# A nanobody interface with YtxJ

The target is the bacillithiol system redox-active protein YtxJ from Bacillales.

Target sequence: MVMSKIETEEQFNELLKEDTFLLFKHSVTCPVSAEAFEQYERYILENEQLKTAYLAVQEARPLSNYVAETFDVKHQSPQAILFKSGKPAWNESHWRITYDSLSKAITE

Starting nanobody, numbered sequentially along the chain: QVQLVESGGGLAKPGGSLRLSCVATGTITRILDMGWYRQAPGKDRELVAEISDEGTTKYADSVKGRFTISRDDAKNAVYLQMSDLKSEDTAVYYCNILQELYPGDEDNPGLYWGQGTRVTVSS

The two are predicted to dock like this:
């Protein structure tokens, strides 16, 4: 499965139309984010049906801010946010983003 | 360089209490999250408790109501008060902290772990 990297509000809003959508905020210079990203990559490779995208915070700061402000989800980096029916349903950050925590959030 | 030193582990009887301490030393900037994890023999490391810089706490279901996490930012310390101890609480307990690698840069936190302190609960 090819992981989508997004940079614009338009790309994000199209994905938000899906019944379930997982956004990953990635900090490209951060070792904690690199470890969380590996967990995310492993999860999506084993769950190819999932609609998902990531943004690189350093490259897409306006989009990252738009998401936090629009949905009232405090910005964290790294951060995973699960949207259901266009609304935030779950989020987690830092070392707490793991294959297991993603699986629990998505399947439960 | 950051070093985390845990203390307060040891042997306890069922129903007893222990208080774990963890002090961070070295280059301390702004500590964001602090927490306690544990690992029993043959099991994966699991969350016990965590506390944010805003004071928000989270506990594993298995310890809720029996354990209390707290922090002292003046001492760069995090504590775990353990009460009503049970044999299933036997594990090595590790503290961790998340801090900004550079002051004011929320997108580059660093995570640090202690070496662990053993807690044994047996009759």
């Amino acid at each position: 499965m090819v992981m989508s990297k997004i940079e614009t509000e338009e790309q994000f809003n199209e994905l938000l139309k899906e019944d379930t959508f997982l956004l990953f905020k990635h900090s490209v210079t951060c070792p904690v984010s690199a470890e969380a990203f590996e967990q995310y990559e492993r999860y999506i490779l084993e769950n190819e049906q999932l609609k998902t995208a990531y943004l690189a915070v350093q490259e897409a700061r306006p989009l990252s801010n738009y998401v936090a402000e629009t949905f009232d989800v405090k910005h964290q980096s790294p951060q995973a946010i699960l949207f259901k029916s266009g609304k935030p349903a779950w989020n987690e950050s830092h070392w707490r983003i793991t294959y297991d925590s993603l699986s629990k959030a998505i399947t439960e | 360089q950051v070093q985390l030193v845990e203390s307060g582990g040891g042997l306890a009887k069922p129903g007893g209490s222990l208080r774990l301490s963890c002090v961070a030393t070295g280059t301390i900037t702004r500590i964001l999250d602090m927490g306690w994890y544990r690992q029993a023999p043959g099991k994966d490391r699991e969350l016990v408790a965590e506390i944010s810089d805003e004071g928000t706490t989270k506990y594993a279901d298995s310890v809720k109501g029996r354990f209390t996490i707290s922090r002292d930012d003046a001492k760069n310390a995090v504590y775990l008060q353990m009460s009503d101890l049970k044999s299933e609480d036997t594990a090595v307990y590790y503290c961790n902290i998340l801090q900004e690698l550079y002051p004011g840069d929320e997108d580059n936190p660093g995570l640090y772990w202690g070496q662990g302190t053993r807690v044994t609960v047996s009759s």

All structures and binding effects described here are predictions from computation, not experimental measurements.

## The CDR3 loop

Round 1 mutates the binder's aspartate 107 to serine, and predicted affinity decreases sharply. In the starting design, Asp107 forms a salt bridge with target Arg61, hydrogen bonds with His75 and Ser77, and a backbone hydrogen bond with Ser27. The serine variant has no reliable modelled pose. Shorter and uncharged, serine probably cannot sustain this polar network.

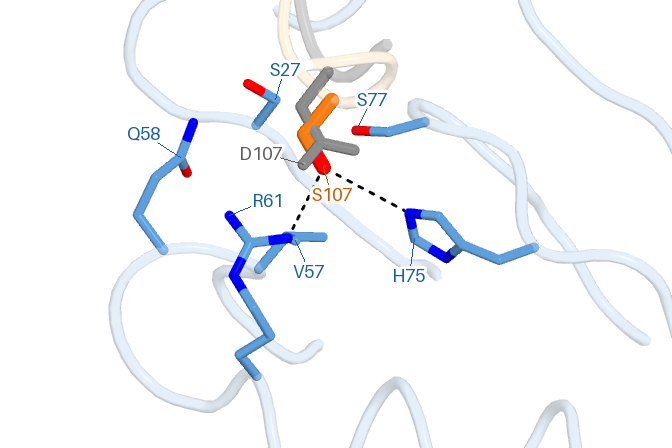
Aspartate 107 to serine, with the old side chain in gray, the new one in orange, and target residues including Ser27, Arg61, His75 and Ser77 in blue. These views use one predicted model apiece and draw its polar contacts as dashes; the text counts only contacts that most of the models share.

Round 2 combines asparagine 96 to glycine, aspartate 107 to phenylalanine and glycine 110 to leucine, and the variant is predicted to bind far worse. Binder Asn96 and Gly110 only graze target Trp95 and Val32, respectively, and the variant cannot be placed with confidence. Losing the charge at 107 is a plausible cause, though any of the three mutations could contribute.

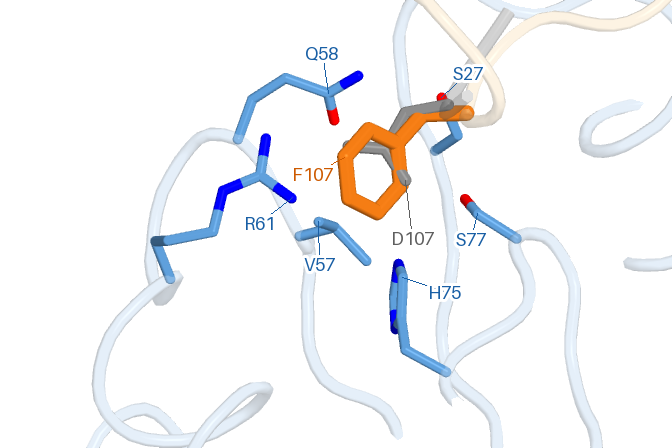
Aspartate 107 to phenylalanine, overlaid on the earlier pose near target Ser27, Arg61, His75 and Ser77.

With leucine 111 to isoleucine in round 3, predicted affinity decreases. Binder Leu111 packs against target Trp95, whereas the variant's position is uncertain. The two side chains are equally large, but isoleucine branches closer to the backbone, which may spoil the fit.

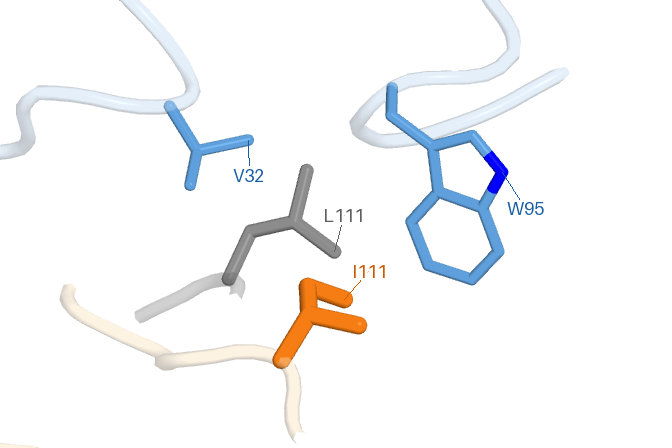
Leucine 111 to isoleucine beside target Val32 and Trp95.

Round 4 changes proline 109 to tyrosine, and predicted affinity increases. Proline rests against target Cys30; tyrosine keeps that contact and also reaches His94. Binder Leu101 now packs on target Pro31, and binder Asn108 packs on Cys30 and hydrogen bonds to its backbone. Binder Glu50 no longer lies close to the like-charged target Glu92, although Asp107 loses some contact with target His75 and Ser77. The benefit may come as much from the loop resettling without proline as from the new ring. This design becomes the incumbent, the best so far and the basis for further mutations.

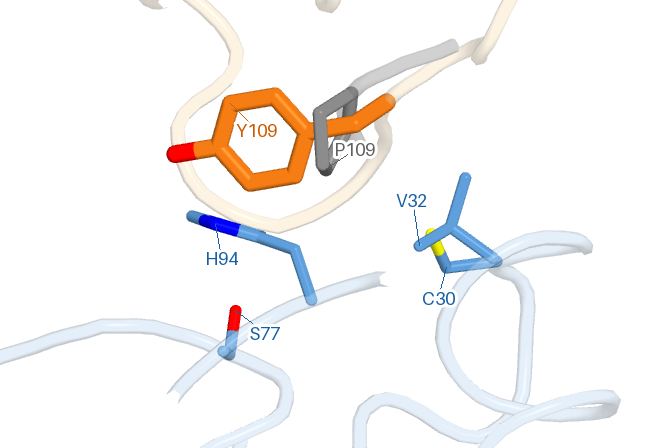
Proline 109 to tyrosine among target Cys30, Val32, Ser77 and His94.

In round 5, leucine 101 to isoleucine is predicted to bind worse than the incumbent. Both side chains pack against target Pro31, so the contacts do not explain the difference.

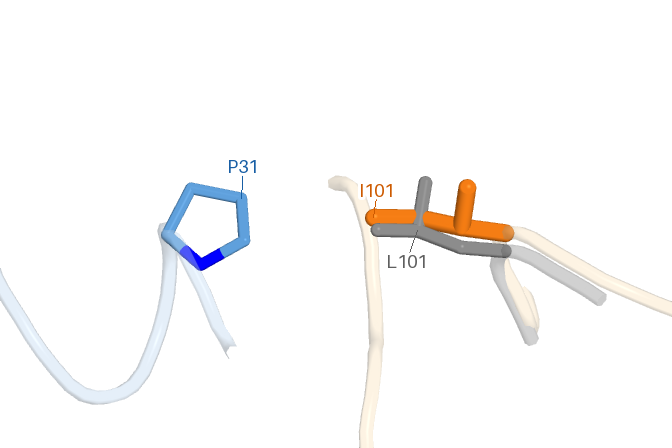
Leucine 101 to isoleucine next to target Pro31.

Round 6 takes leucine 111 to tyrosine, with a large decrease in predicted affinity. Leucine's packing on target Trp95 gives way to an unreliable pose. Taken with the isoleucine result, this suggests a site sensitive to both bulk and branching.

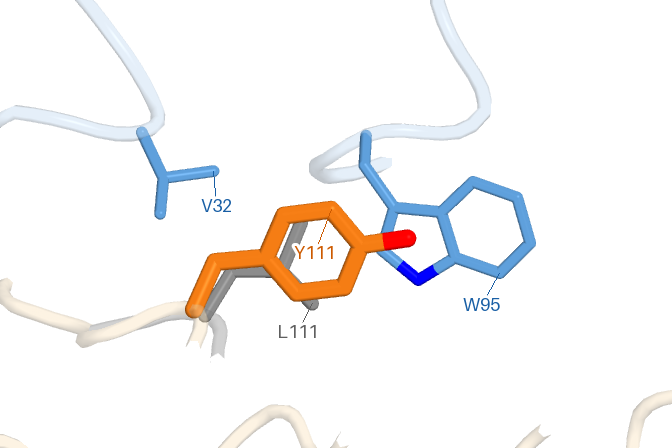
Leucine 111 to tyrosine beside target Val32 and Trp95.

## Around target Trp95, Arg96 and Arg61

Round 7 pairs aspartate 33 to threonine with leucine 101 to glutamine, and the result is predicted to bind much worse. In the incumbent, CDR1 residue Asp33 packs on target Trp95 and forms a salt bridge with Arg96, while Leu101 covers target Pro31. The variant has no dependable pose. It removes a charge and makes a hydrophobic contact polar, and these effects cannot be separated.

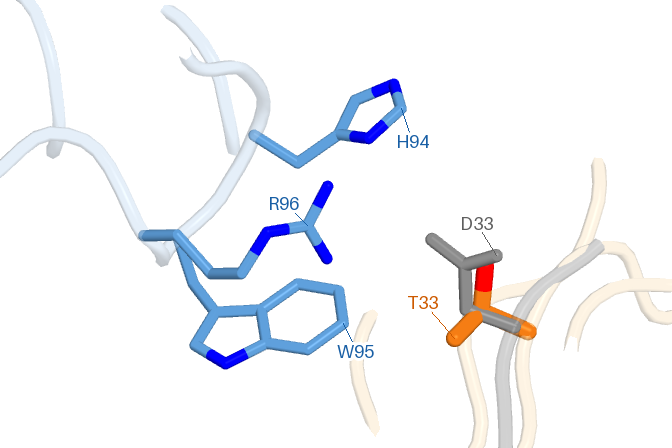
Aspartate 33 to threonine near target His94, Trp95 and Arg96.

Predicted affinity decreases steeply in round 8, asparagine 96 to tryptophan. The new ring packs on target Trp95, which asparagine scarcely reaches, and binder Lys58 gains a salt bridge with target Glu92. However, binder Asp33 and Leu98 lose their packing on Trp95, and framework Tyr37 loses its hydrogen bond to it. The bulky side chain appears to displace more than it adds.

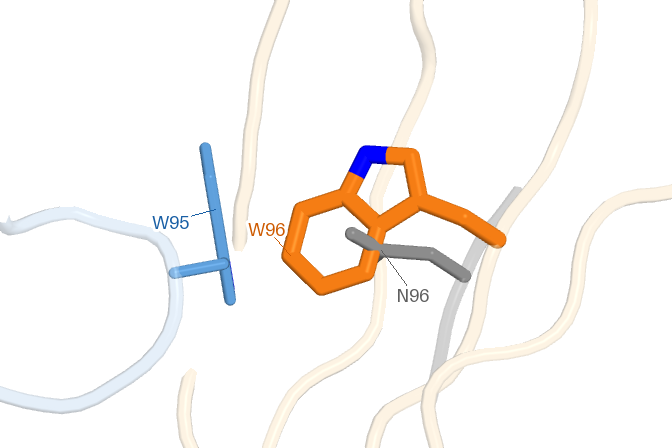
Asparagine 96 to tryptophan against target Trp95.

Round 9 lengthens aspartate 33 to glutamate, and predicted affinity decreases. Both the packing on target Trp95 and the salt bridge with Arg96 survive. The extra flexibility may carry a cost, but the contacts offer no clear reason.

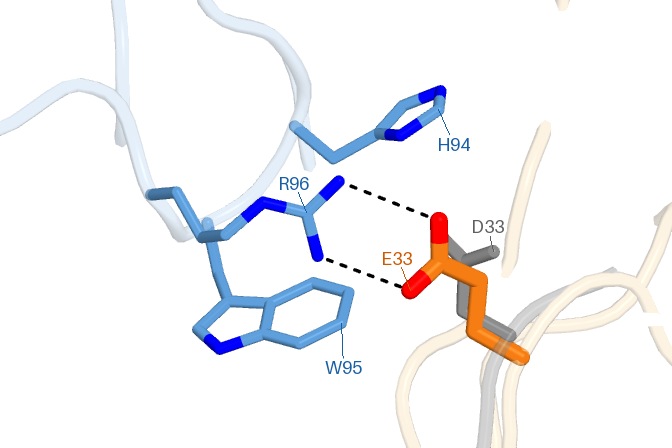
Aspartate 33 to glutamate near target His94, Trp95 and Arg96.

Aspartate 107 to asparagine, in round 10, is predicted to bind far worse. The backbone hydrogen bond with target Ser27 remains, but the salt bridge with Arg61 disappears. Because asparagine nearly matches aspartate in shape, this is the clearest sign that the negative charge matters, consistent with the serine and phenylalanine variants.

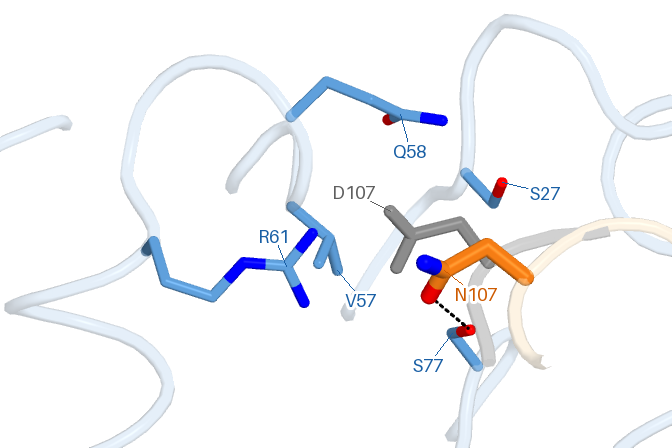
Aspartate 107 to asparagine near target Ser27, Arg61 and Ser77.

Round 11 combines aspartate 33 to tyrosine with leucine 98 to phenylalanine, and predicted affinity increases. Tyr33 keeps the packing on target Trp95 but gives up the salt bridge with Arg96. Phe98, in CDR3, covers target Val32, His94 and Trp95, just as leucine does. Binder Asp107 gains packing on target Val57 and regains its hydrogen bond with His75, while binder Glu54 loses a salt bridge with target Lys74. Broader aromatic surfaces may suit Trp95, but neither mutation can be credited alone. Both pass into the new incumbent.

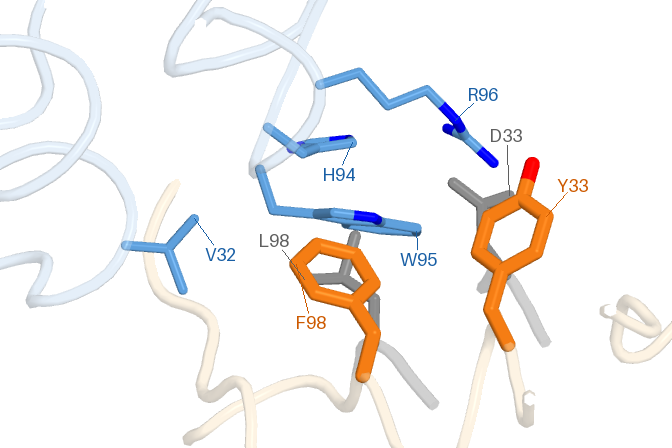
Aspartate 33 to tyrosine and leucine 98 to phenylalanine around target Val32, His94, Trp95 and Arg96.

## CDR2 and the CDR3 contacts near target Pro31

Round 12 mutates leucine 101 to tyrosine, and the design is predicted to bind much worse. Leucine lies against target Pro31, whereas the tyrosine variant finds no trustworthy pose. Since isoleucine is also disfavored, this contact may depend on leucine's particular shape.

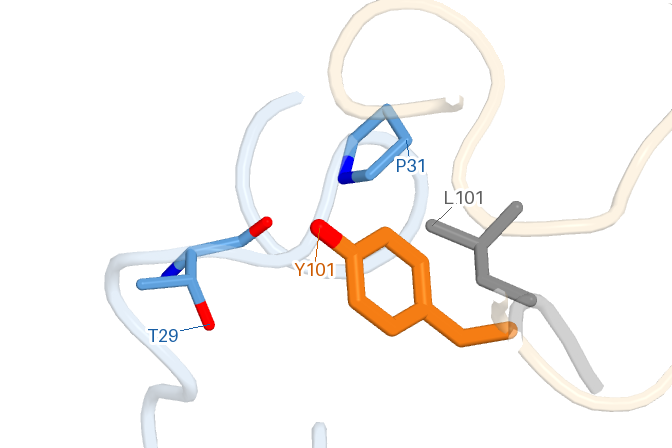
Leucine 101 to tyrosine, overlaid on the earlier pose near target Thr29 and Pro31.

In round 13, phenylalanine 98 to leucine, glutamate 100 to serine and tyrosine 102 to phenylalanine together decrease predicted affinity. Leu98 retains the packing on target Val32, His94 and Trp95, and binder positions 100 and 102 make no lasting target contact before or after. Binder Glu54 recovers its salt bridge with target Lys74, but Asp107 loses its contacts with target Val57 and His75. An indirect effect on the loop is possible, with no single mutation clearly responsible.

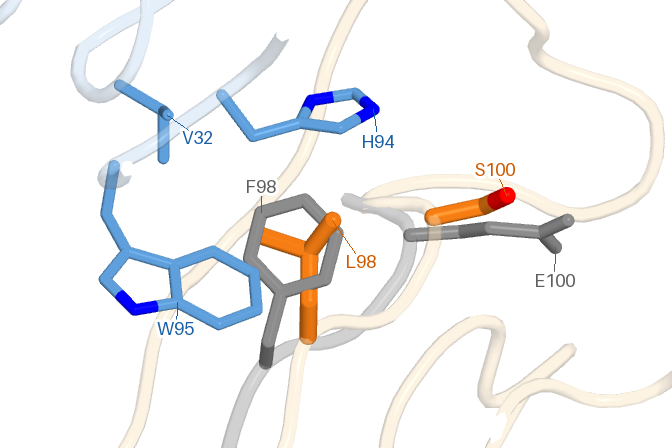
Phenylalanine 98 to leucine and glutamate 100 to serine, shown with target Val32, His94 and Trp95.

Round 14 introduces glutamate 50 to lysine, leucine 101 to valine and asparagine 108 to glutamine, and predicted affinity decreases greatly. In the incumbent, CDR2 residue Glu50 pairs with target Arg96, Leu101 packs on target Pro31, and Asn108 packs and hydrogen bonds at target Thr29 and Cys30. No convincing pose emerges for the variant. Lysine could repel Arg96, valine may fall short of Pro31, and glutamine may overshoot its partners.

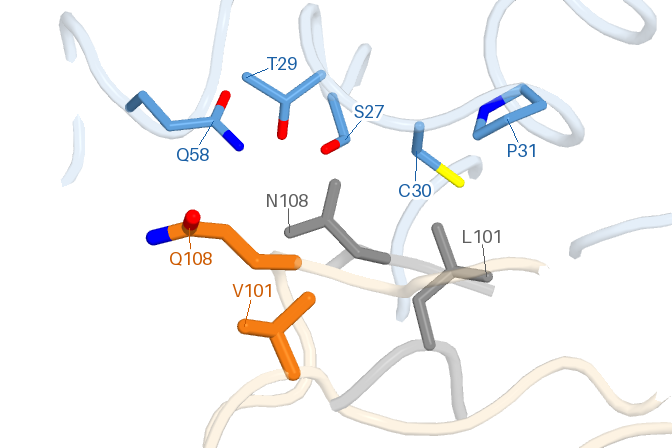
Asparagine 108 to glutamine and leucine 101 to valine near target Thr29, Cys30 and Pro31.

Glutamate 50 to aspartate and glutamate 106 to serine make up round 15, which is predicted to bind far worse. The incumbent has Glu50's salt bridge with target Arg96 and Glu106's backbone hydrogen bond with target Ser77; the variant's placement is unresolved. Aspartate keeps the charge but may lack the reach, although the mutation at 106 could equally be responsible.

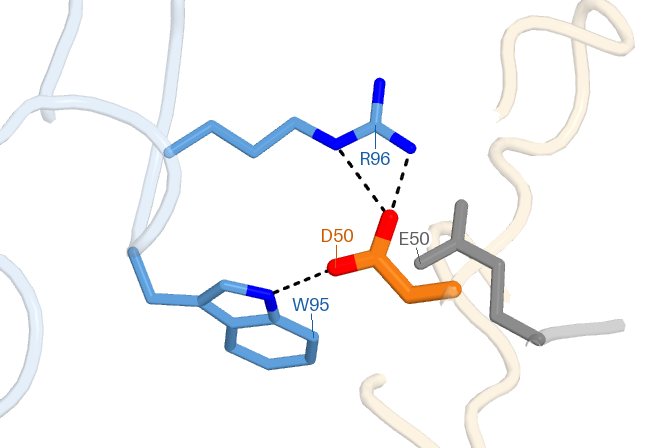
Glutamate 50 to aspartate near target Trp95 and Arg96.

Round 16 brings together phenylalanine 98 to leucine, tyrosine 102 to asparagine and tyrosine 109 to threonine, and the variant is predicted to bind better. Leu98 still covers target Val32, His94 and Trp95, and position 102 still has no steady target partner. Thr109 only brushes target Cys30, Pro31, Val32 and His94, in place of tyrosine's packing on Cys30 and His94.

Elsewhere, binder Tyr33 gains a hydrogen bond with target Gln76, Tyr37 packs on target Trp95, and Glu54 again pairs with target Lys74, while Asp107 leaves target Val57. Smaller side chains may let the whole surface seat better, though no individual mutation is isolated. All three are kept in the new incumbent.

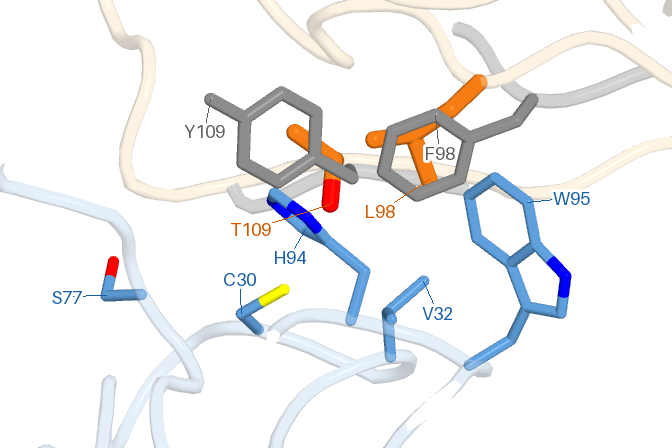
Phenylalanine 98 to leucine and tyrosine 109 to threonine among target Cys30, Val32, His94 and Trp95.

## Near target Val32 and Lys74

Round 17 shortens leucine 111 to valine, and predicted affinity decreases markedly. Valine keeps contact with target Trp95 and adds Val32, and binder Glu50 gains packing on target Arg96, so lost contacts do not account for the result. Like isoleucine, valine branches near the backbone and may be a poorer match than leucine.

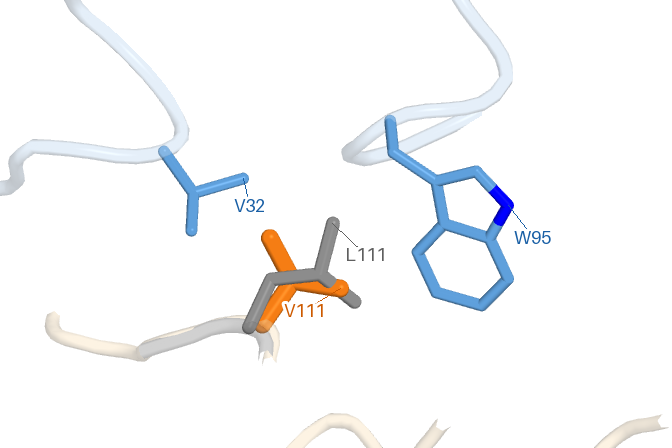
Leucine 111 to valine beside target Val32 and Trp95.

Glutamate 54 to asparagine, in round 18, leaves predicted affinity essentially unchanged, and the incumbent stays. The salt bridge with target Lys74 vanishes, and asparagine finds no stable partner. This pair, which comes and goes across earlier rounds, apparently contributes little.

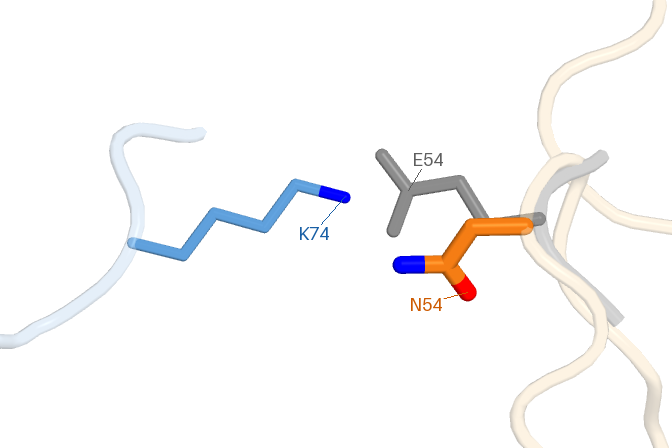
Glutamate 54 to asparagine near target Lys74.

Round 19 changes threonine 109 to valine, and the design is predicted to bind worse. Replacing the hydroxyl with a methyl group turns light contacts into packing on target Val32. Binder Leu98 loses its own contact with Val32, while Tyr33 gains one with target His94. Valine may simply be competing with Leu98 for the same surface.

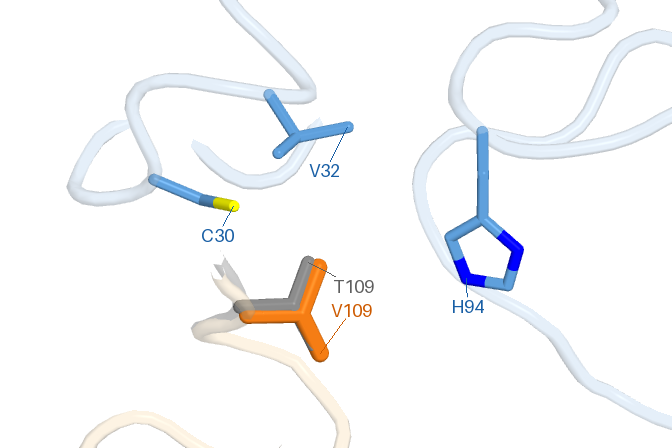
Threonine 109 to valine near target Cys30, Val32 and His94.

## What the target asks of a binder

The best design overall comes from round 16 and is predicted to bind far better than the start, with a confidently modelled interface. It carries aspartate 33 to tyrosine, tyrosine 102 to asparagine and proline 109 to threonine.

Final sequence: QVQLVESGGGLAKPGGSLRLSCVATGTITRILYMGWYRQAPGKDRELVAEISDEGTTKYADSVKGRFTISRDDAKNAVYLQMSDLKSEDTAVYYCNILQELNPGDEDNTGLYWGQGTRVTVSS

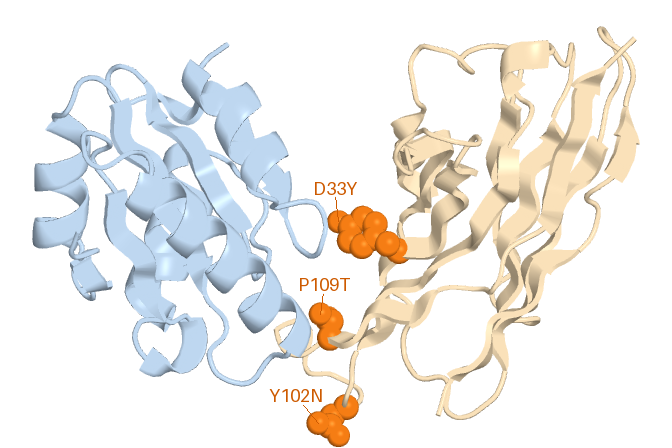
The final complex, with the target in pale blue, the binder in pale orange, and side chains that differ from the start as orange spheres.

The predictions favor a close-fitting aromatic and aliphatic surround for target Trp95, supplied by binder Tyr33, Tyr37, Leu98 and Leu111. Position 98 accommodates leucine or phenylalanine, but 111 prefers leucine to every alternative tried, as does 101 against target Pro31.

Among polar contacts, the evidence is strongest for a negative charge at binder position 107, facing target Arg61. The predictions also support keeping binder Glu50 opposite target Arg96 and Asn108 against target Thr29 and Cys30, although these are changed only in combinations. Binder Lys58 pairs with target Glu92 in the final model but is untested, and the salt bridge from Glu54 to target Lys74 appears dispensable. At binder position 109, tyrosine is favored over proline and, in the final setting, threonine over valine.

The predictions argue against neutralizing Asp107, reshaping Leu101 or Leu111, and crowding target Trp95 with a large ring at binder position 96. On this surface, an added contact can cost more than it brings when it displaces existing ones.